The target is a DUF4333 domain-containing protein from Actinomycetes.

Target sequence: MSADSLEDQLADALEKDVGQRPDKVECSGDLEGEVGAEQRCSLTAGPDELGVDVTVTEVDGTDVDFDYVVDQMP

Starting antibody Fv, numbered sequentially along each chain: VH: QVQLQESGGGLVQPRGSLKLSCAASGFTYGDYHANWVRQAPGKGLEWVARIYISFNGSATYYADSVRDRFTISRDDSQSMLYLQMNNLKTEDTGIYYCVRYNKKEGFVYWGQGTTLTVSS VL: DIQLTQSPSSLAVSAGEKVTMNCKSSQNLRSLLLNKDLLAWYRQKPGQSPKLLIYWASTRASGVPDRFTGSGSGTDFTLTISSVQAEDLAVYYCKQYRSPDTFGGGTKLEIK

Computed backbone of the complex, before any changes:
């Protein structure tokens, strides 16, 4: 999965889960099509910035499913 | 099993310097954000400093009370977190905790603390 | 900096009673990215390191009993213990992690 596609899909997932879309998603590279592959991205909304890690959970041909975990500092 | 162990505390005179260390074990390489939190004797908790994971250039943030005197750093190859403390004041006396977040498990881990005493 | 004011500073109750303690923030703690309040609750038992109880104002951390409930939003937050047990003797701190991190002054809970 290309970085651009990951950025769009991650933004879509956040909008679905959170109810609003980030202003910007930047990923450091492509997401390999292999279960357990990881990628690091950053999210921006107004003055807020937050890191997020992405992990591939399932691969079906060229279709790649992933989970994401936002940075937490509680 | 995840463990954090602080070391390097002791008795120091005002204006002195000391470096704290925190060794982590049982973490997967690439753990993110780490913090130092302190607690003066009989007092509440005070956040001291944070360092982010290398993706964001390991950005650092400090409480106003320690800015320009303390430096947080990390060595991921050795799973170490550090706090260099310069120009120490009696107000810096307390227990210093190493705190890390394990993002895969969603846990916040605290060490048992190391004690710094700043006294003339 | 964002200031957190906790009240009461201390209280004593009998086992089985309900306890409510408050945390007020000088600024709104809502994250635009997460649509969550960046407020946590910690418990520190005597002689121990602090333990995370609640994050995102109302989400219970793993392994925390369901008698602990976090509520509130924006600037006003509450920790409730529905039926206090003897092992709940501790100081409870709220913490904001929006920017930069700060703790409240704590609420000391004693069991009669």
């Amino acid at each position: 999965m290309s970085a651009d596609s990951l950025e769009d899909q991650l933004a879509d997932a956040l909008e679905k889960d959170v109810g609003q879309r980030p202003d910007k998603v930047e990923c450091s590279g492509d997401l390999e099509g292999e279960v357990g592959a990881e990628q690091r991205c950053s999210l921006t909304a107004g003055p807020d910035e937050l890191g997020v890690d992405v992990t591939v959970t399932e691969v079906d041909g060229t279709d790649v499913d992933f989970d994401y975990v936002v940075d937490q500092m509680p | 099993q995840v463990q954090l162990q602080e070391s390097g505390g002791g008795l120091v005179q005002p204006r002195g310097s000391l470096k704290l260390s925190c060794a982590a074990s049982g973490f997967t390489y690439g753990d993110y954000h780490a913090n130092w939190v302190r607690q003066a004797p009989g007092k509440g908790l005070e956040w001291v400093a944070r360092i982010y994971i290398s993706f964001n250039g390991s950005a650092t943030y400090y409480a106003d009370s320690v800015r320009d005197r303390f430096t947080i750093s990390r060595d991921d190859s050795q799973s170490m977190l550090y706090l260099q403390m310069n120009n120490l004041k009696t107000e810096d006396t307390g227990i210093y905790y190493c705190v890390r977040y394990n993002k895969k498990e969603g846990f916040v881990y605290w060490g048992q603390g190391t004690t710094l005493t700043v006294s003339s | 900096d964002i200031q957190l004011t906790q009240s009461p500073s201390s209280l004593a109750v009998s086992a089985g009673e309900k306890v409510t303690m408050n945390c007020k923030s000088s600024q709104n703690l809502r994250s635009l990215l997460l649509n969550k309040d960046l407020l946590a609750w910690y418990r520190q038992k005597p002689g121990q390191s602090p333990k995370l109880l609640i994050y995102w104002a109302s989400t219970r951390a793993s392994g925390v009993p369901d008698r602990f409930t976090g509520s509130g939003s924006g600037t006003d937050f509450t920790l409730t213990i529905s039926s206090v047990q003897a092992e709940d003797l501790a100081v409870y701190y709220c913490k904001q992690y929006r920017s930069p991190d700060t703790f409240g002054g704590g609420t000391k809970l004693e069991i009669k």

All structures and binding changes here come from a computational model that evaluates predicted interfaces, and none is measured.

What does VL L34F, in CDR-L1, do to the starting design?

Prediction: Predicted binding is about the same. The leucine lies against target L50 and V70. In a shifted pose, phenylalanine keeps V70 but trades L50 for V18, while VL L32 reaches target P47. One hydrophobic contact seems to substitute for another, and the mutation is not kept.

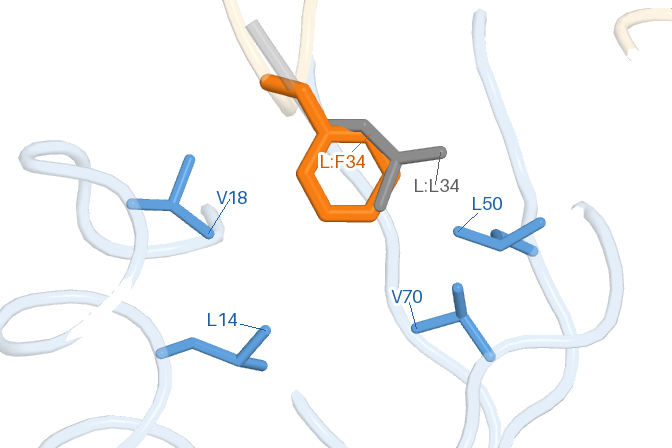
VL L34F is shown with the old side chain in gray, the new one in orange, and target L14, V18, L50 and V70 in blue. Only one of the repeated predictions is pictured each time, with dashes for its possible hydrogen bonds; some don't hold up in repeat predictions, and the text doesn't count them.

How does VL D101V, in CDR-L3, fare?

Prediction: Predicted affinity decreases sharply. The aspartate only grazes target M73, and the variant has no reliable pose. So slight a contact does not explain the loss, though the aspartate might support the loop's shape.

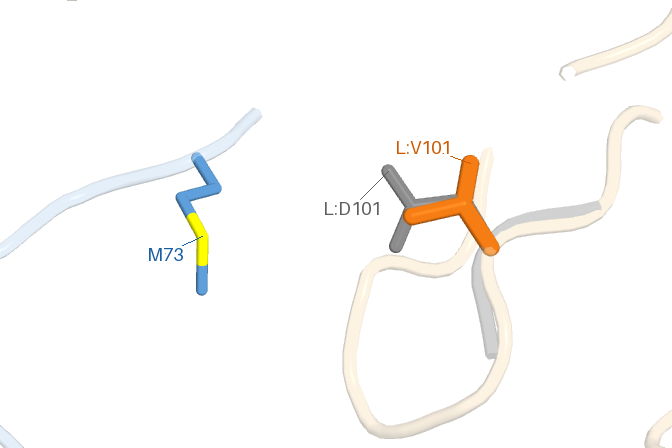
VL D101V is overlaid on the earlier pose beside target M73.

What happens with VL L33D, in CDR-L1?

Prediction: The mutation is predicted to impair binding severely. The leucine nestles among target L43, T44, A45, D48, E49 and L50. The variant cannot be placed with confidence, but aspartate probably sacrifices hydrophobic packing and brings a negative charge near two acidic residues.

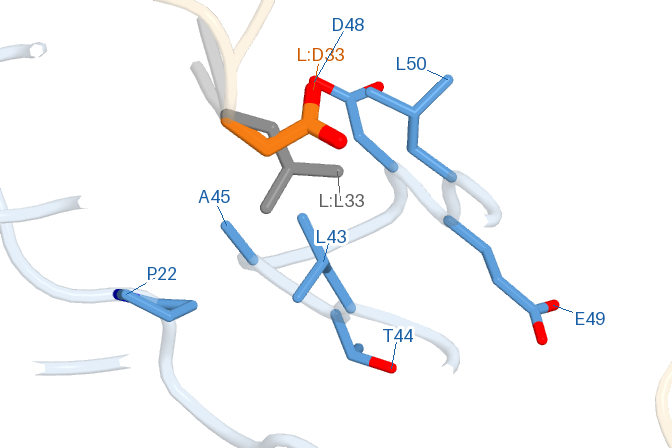
VL L33D is overlaid on the earlier pose with target L43, A45, D48, E49 and L50.

What follows from combining VH I53P, in CDR-H2, with VL S31N/L32F, in CDR-L1?

Prediction: Predicted binding is weaker. Originally VH I53 brushes target R40, VL S31 brushes target D48, and VL L32 makes backbone hydrogen bonds with target Q20 and D48. Proline could distort its loop, but the new pose is uncertain and no single mutation can be blamed.

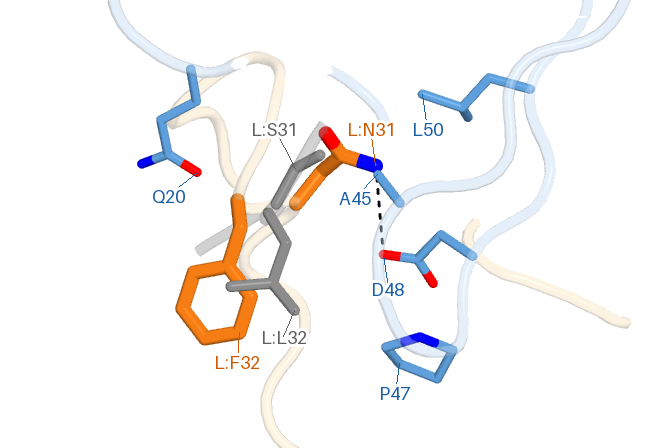
VL S31N/L32F is shown with target Q20, A45, P47, D48 and L50.

How does VH Y52F, in CDR-H2, perform together with VL L34Y/Y97M, in CDR-L1 and CDR-L3?

Prediction: Predicted affinity decreases greatly. VH Y52 and VL Y97 both rest on target M73, the latter also on P74, while VL L34 covers target L50 and V70. Several packing contacts are altered at once, and no dependable pose emerges to show which matters.

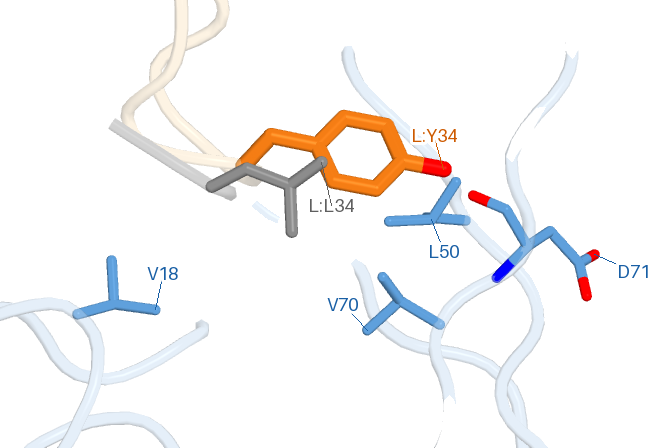
VL L34Y is overlaid on the earlier pose with target V18, L50, V70 and D71.

What if VH I53P and VL S31N are joined by the framework mutation VL Y55F?

Prediction: This variant is predicted to impair binding. VL Y55 leans on target P74, and phenylalanine preserves its ring while removing the hydroxyl. The pose is unresolved. Both variants containing VH I53P and VL S31N lose ground, which casts suspicion on that pair without proving it responsible.

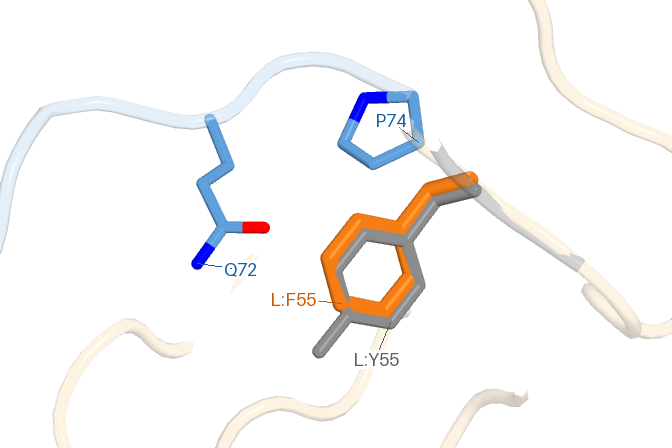
VL Y55F is overlaid on the earlier pose with target Q72 and P74.

What is the effect of VL S31D alone?

Prediction: Predicted binding is weaker. The serine sits at the edge of target D48, so repulsion between two aspartates is a plausible cause, although there is no trustworthy pose to confirm it.

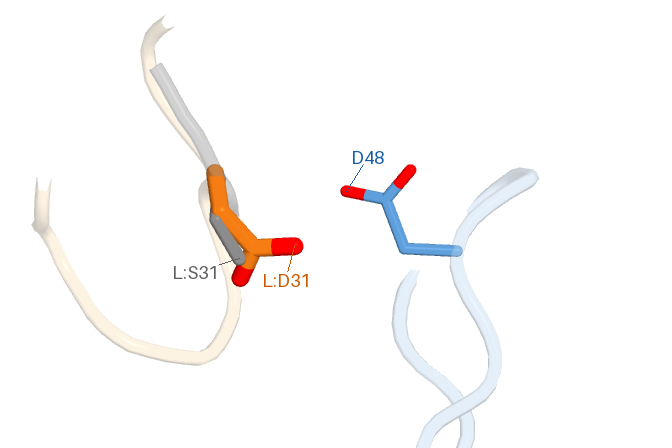
VL S31D is overlaid on the earlier pose beside target D48.

How does VL Y97K, in CDR-L3, compare with the starting design?

Prediction: Predicted affinity decreases. The tyrosine offers a broad ring to the nonpolar side chains of target M73 and P74. A flexible, charged lysine probably covers them less well, though its placement is uncertain.

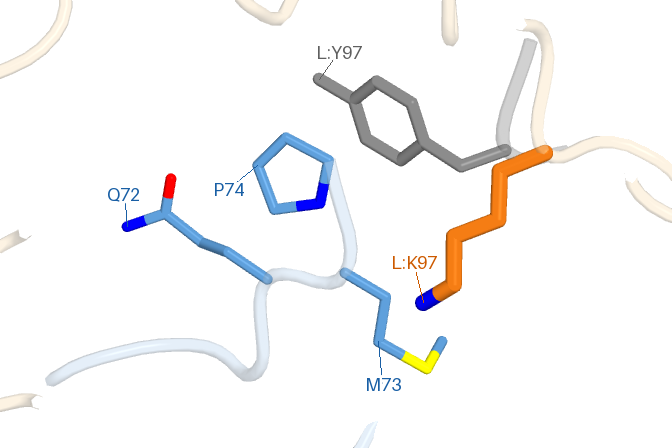
VL Y97K is overlaid on the earlier pose with target Q72, M73 and P74.

What does VH Y101R do in CDR-H3?

Prediction: It is predicted to impair binding. The tyrosine lies against target Q72, and the arginine variant finds no convincing pose. The ring's packing may be worth more here than a positive charge, even on an acidic target.

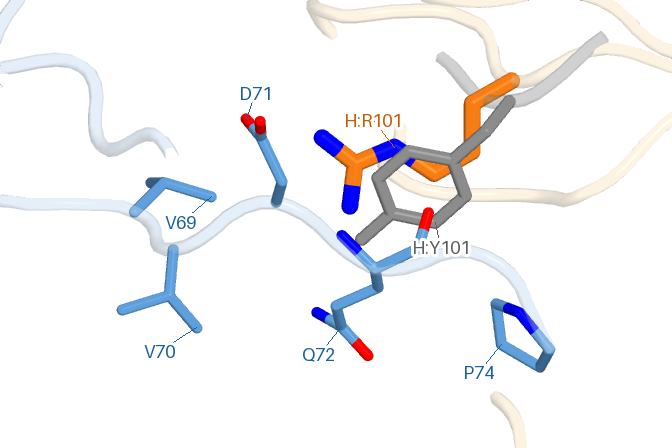
VH Y101R is overlaid on the earlier pose with target V70, D71, Q72 and P74.

What comes of VH Y52S with VL L33G/L34F?

Prediction: Predicted binding is much weaker. Serine removes a ring from target M73, and glycine removes the side chain spanning target L43 to L50. No pose is well supported. Since VL L34F was tolerated alone, lost packing at the other positions is a reasonable guess. The starting design remains the best design so far.

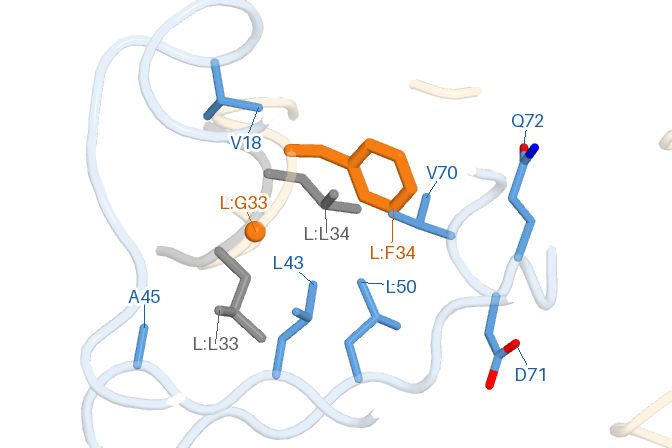
VL L33G/L34F is overlaid on the earlier pose with target V18, L43, A45, L50 and V70.

What about VH Y52D on its own?

Prediction: Predicted affinity is essentially unchanged. Aspartate gives up the contact with target M73, but other interactions appear: a backbone hydrogen bond between VH I53 and target R40, a salt bridge from VH K103 to target D71, and a hydrogen bond from VL W56 to target Q72. These may compensate, so the tyrosine seems dispensable. The mutation is not retained.

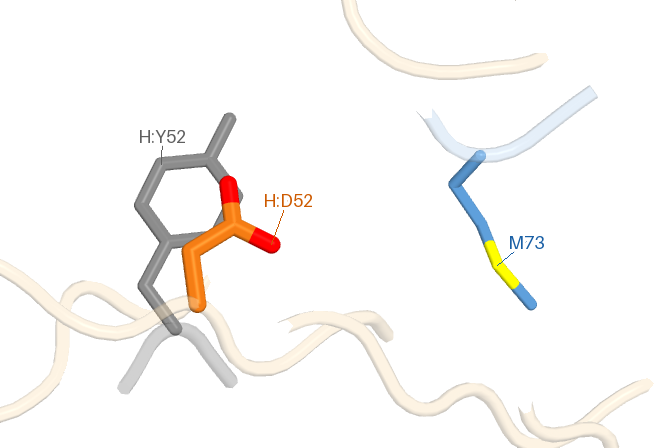
VH Y52D is shown with target M73.

How does VH F55L, in CDR-H2, fare with VL S31I/L33F?

Prediction: Predicted binding is stronger. The pose shifts, and VH position 55 moves from target S28 to E38 and Q39. VL I31 packs against target D48 and L50, where serine only skimmed D48. VL F33 keeps target L43 and A45, lets go of the leucine's other packing partners, and reaches L14, V18, Q20 and P22. Hydrogen bonds also form from VH H33 to target D53 and from VH N56 to target Q39.

The larger nonpolar CDR-L1 side chains plausibly fit this largely hydrophobic patch better, but the credit cannot be divided. All three mutations carry forward in the best design so far.

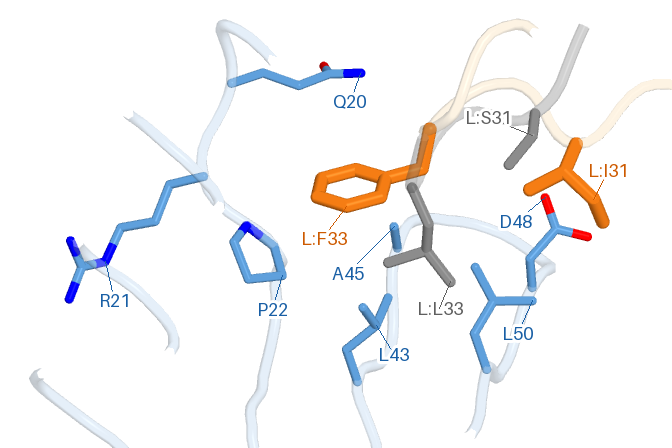
VL S31I/L33F is shown with target Q20, P22, L43, A45, D48 and L50.

On this background, what does VH Y101K with VL I31E/L32F do?

Prediction: Predicted affinity decreases. VH Y101 hydrogen-bonds to target Q72 and packs along Q72, M73 and P74, whereas lysine offers only a hydrogen bond to the P74 backbone. VL E31 still touches target D48 and L50 but sets its charge beside D48. VL F32 gains packing on target V18 and Q20.

In the shifted pose, VH H33 and VH R50 leave target M73, and VH K103 approaches the like-charged target R40, despite some new hydrogen bonds elsewhere. Lost packing and repulsion would fit the earlier VH Y101R and VL S31D results. The variant is set aside.

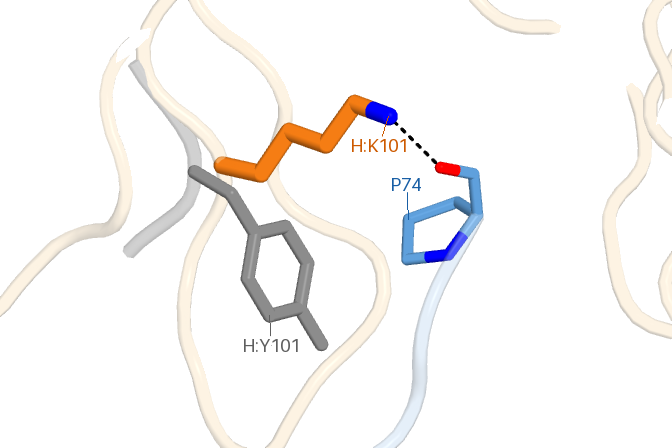
VH Y101K is shown beside target P74, with the old binder overlaid on the new pose.

What happens with VH N35S, in CDR-H1?

Prediction: The mutation is predicted to improve binding. Both asparagine and serine make only marginal contact with target M73. Nearby, VH H33 loses its hydrogen bond to target D53 and settles against D71. The smaller residue may let its neighbors adjust, but the contacts give no clear cause. It joins the best design so far.

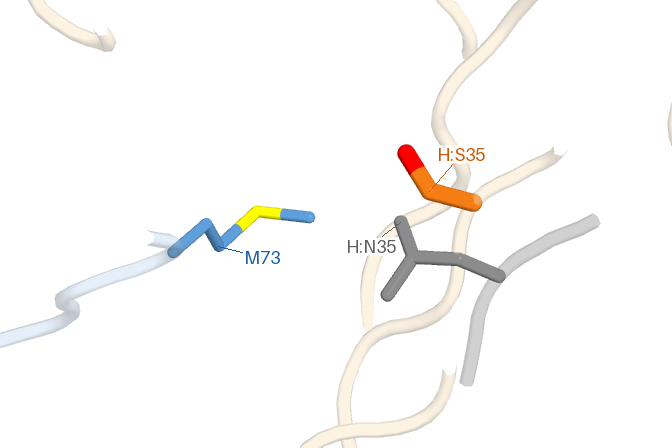
VH N35S is shown with target M73.

What is the effect of adding VL L38P, in CDR-L1?

Prediction: Predicted affinity increases. Neither residue touches the target consistently, yet VH I53 now packs against target R40 and VH N56 hydrogen-bonds to target S28. Proline restricts the backbone, so an indirect effect through loop shape is possible. This mutation also carries forward.

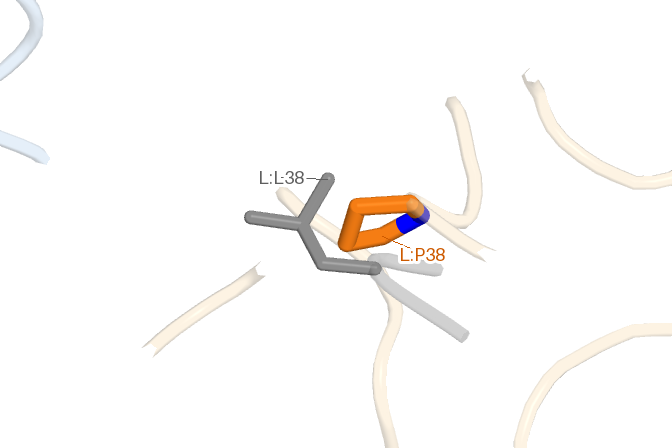
VL L38P is shown with no target residue close enough to draw.

How does VH K104R, in CDR-H3, compare with the best design so far?

Prediction: Predicted binding holds roughly steady. Lysine just reaches target Q72, while arginine has no lasting contact. The swap preserves the charge at an apparently peripheral position and is not adopted.

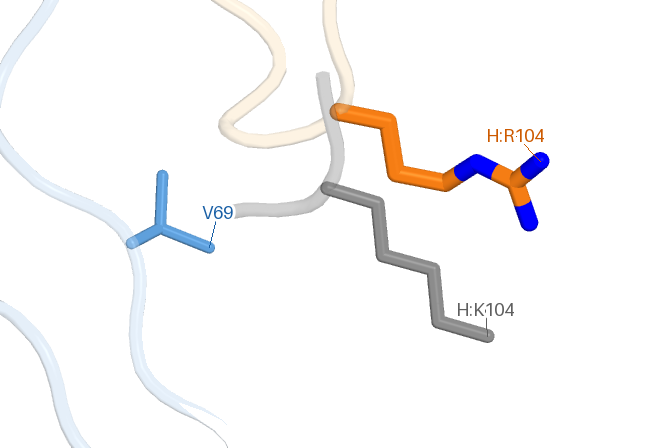
VH K104R is shown with target V69.

What does VH Y32Q, in CDR-H1, do?

Prediction: Predicted affinity stays about level. The tyrosine contacted target D71 in the starting design, but here neither it nor glutamine engages the target steadily. VH Y101 loses a hydrogen bond to the target P74 backbone, with little apparent cost. The mutation is left out.

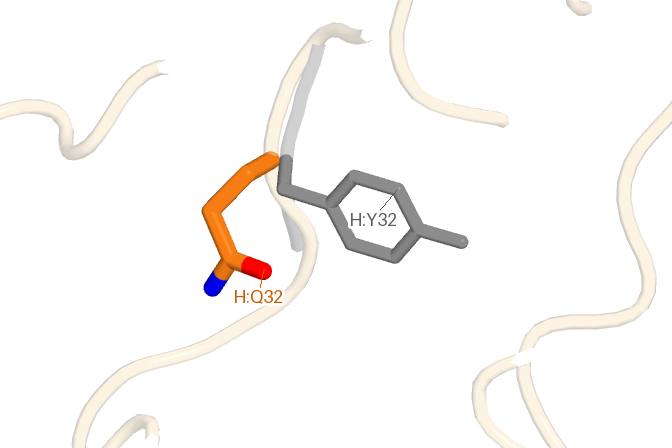
VH Y32Q is shown with no target residue close enough to draw.

The best design overall carries VH N35S/F55L and VL S31I/L33F/L38P. Its predicted binding is much stronger than that of the starting design, with moderate confidence in the modelled interface.

Final sequence: VH: QVQLQESGGGLVQPRGSLKLSCAASGFTYGDYHASWVRQAPGKGLEWVARIYISLNGSATYYADSVRDRFTISRDDSQSMLYLQMNNLKTEDTGIYYCVRYNKKEGFVYWGQGTTLTVSS VL: DIQLTQSPSSLAVSAGEKVTMNCKSSQNLRILFLNKDPLAWYRQKPGQSPKLLIYWASTRASGVPDRFTGSGSGTDFTLTISSVQAEDLAVYYCKQYRSPDTFGGGTKLEIK

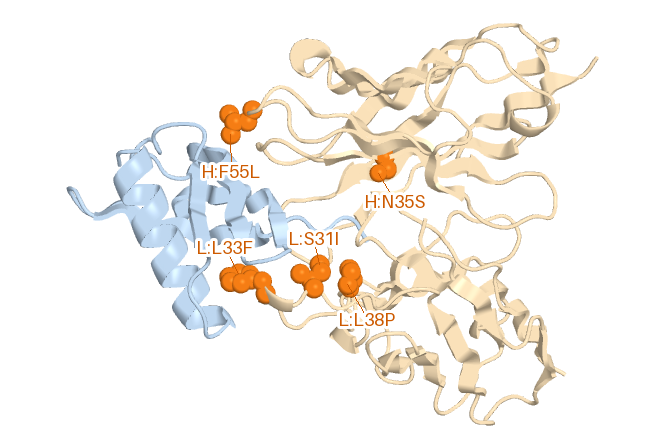
The final complex shows the target in pale blue, the binder in pale orange, and side chains that differ from the start as orange spheres.

The predictions favor nonpolar coverage of two target regions. On the patch around target L14, V18, L43, A45, L50 and V70, they favor sizeable hydrophobic side chains in CDR-L1: isoleucine at VL 31 and phenylalanine at VL 33, introduced together, and leucine or phenylalanine at VL 34. At target Q72, M73 and P74, they favor keeping the tyrosines at VH 101 and VL 97, with VL Y42 and VL K95 hydrogen-bonding to the target backbone.

Around these regions, the favored model has leucine at VH 55 against target E38 to R40, and salt bridges from VL R98 to target D48 and VH K103 to target E38. Serine at VH 35 and proline at VL 38 are also favored, probably for indirect reasons.

The predictions argue against acidic residues at VL 31 or VL 33, near target D48, against basic replacements for VH Y101 or VL Y97, and against exchanging VL D101 for valine.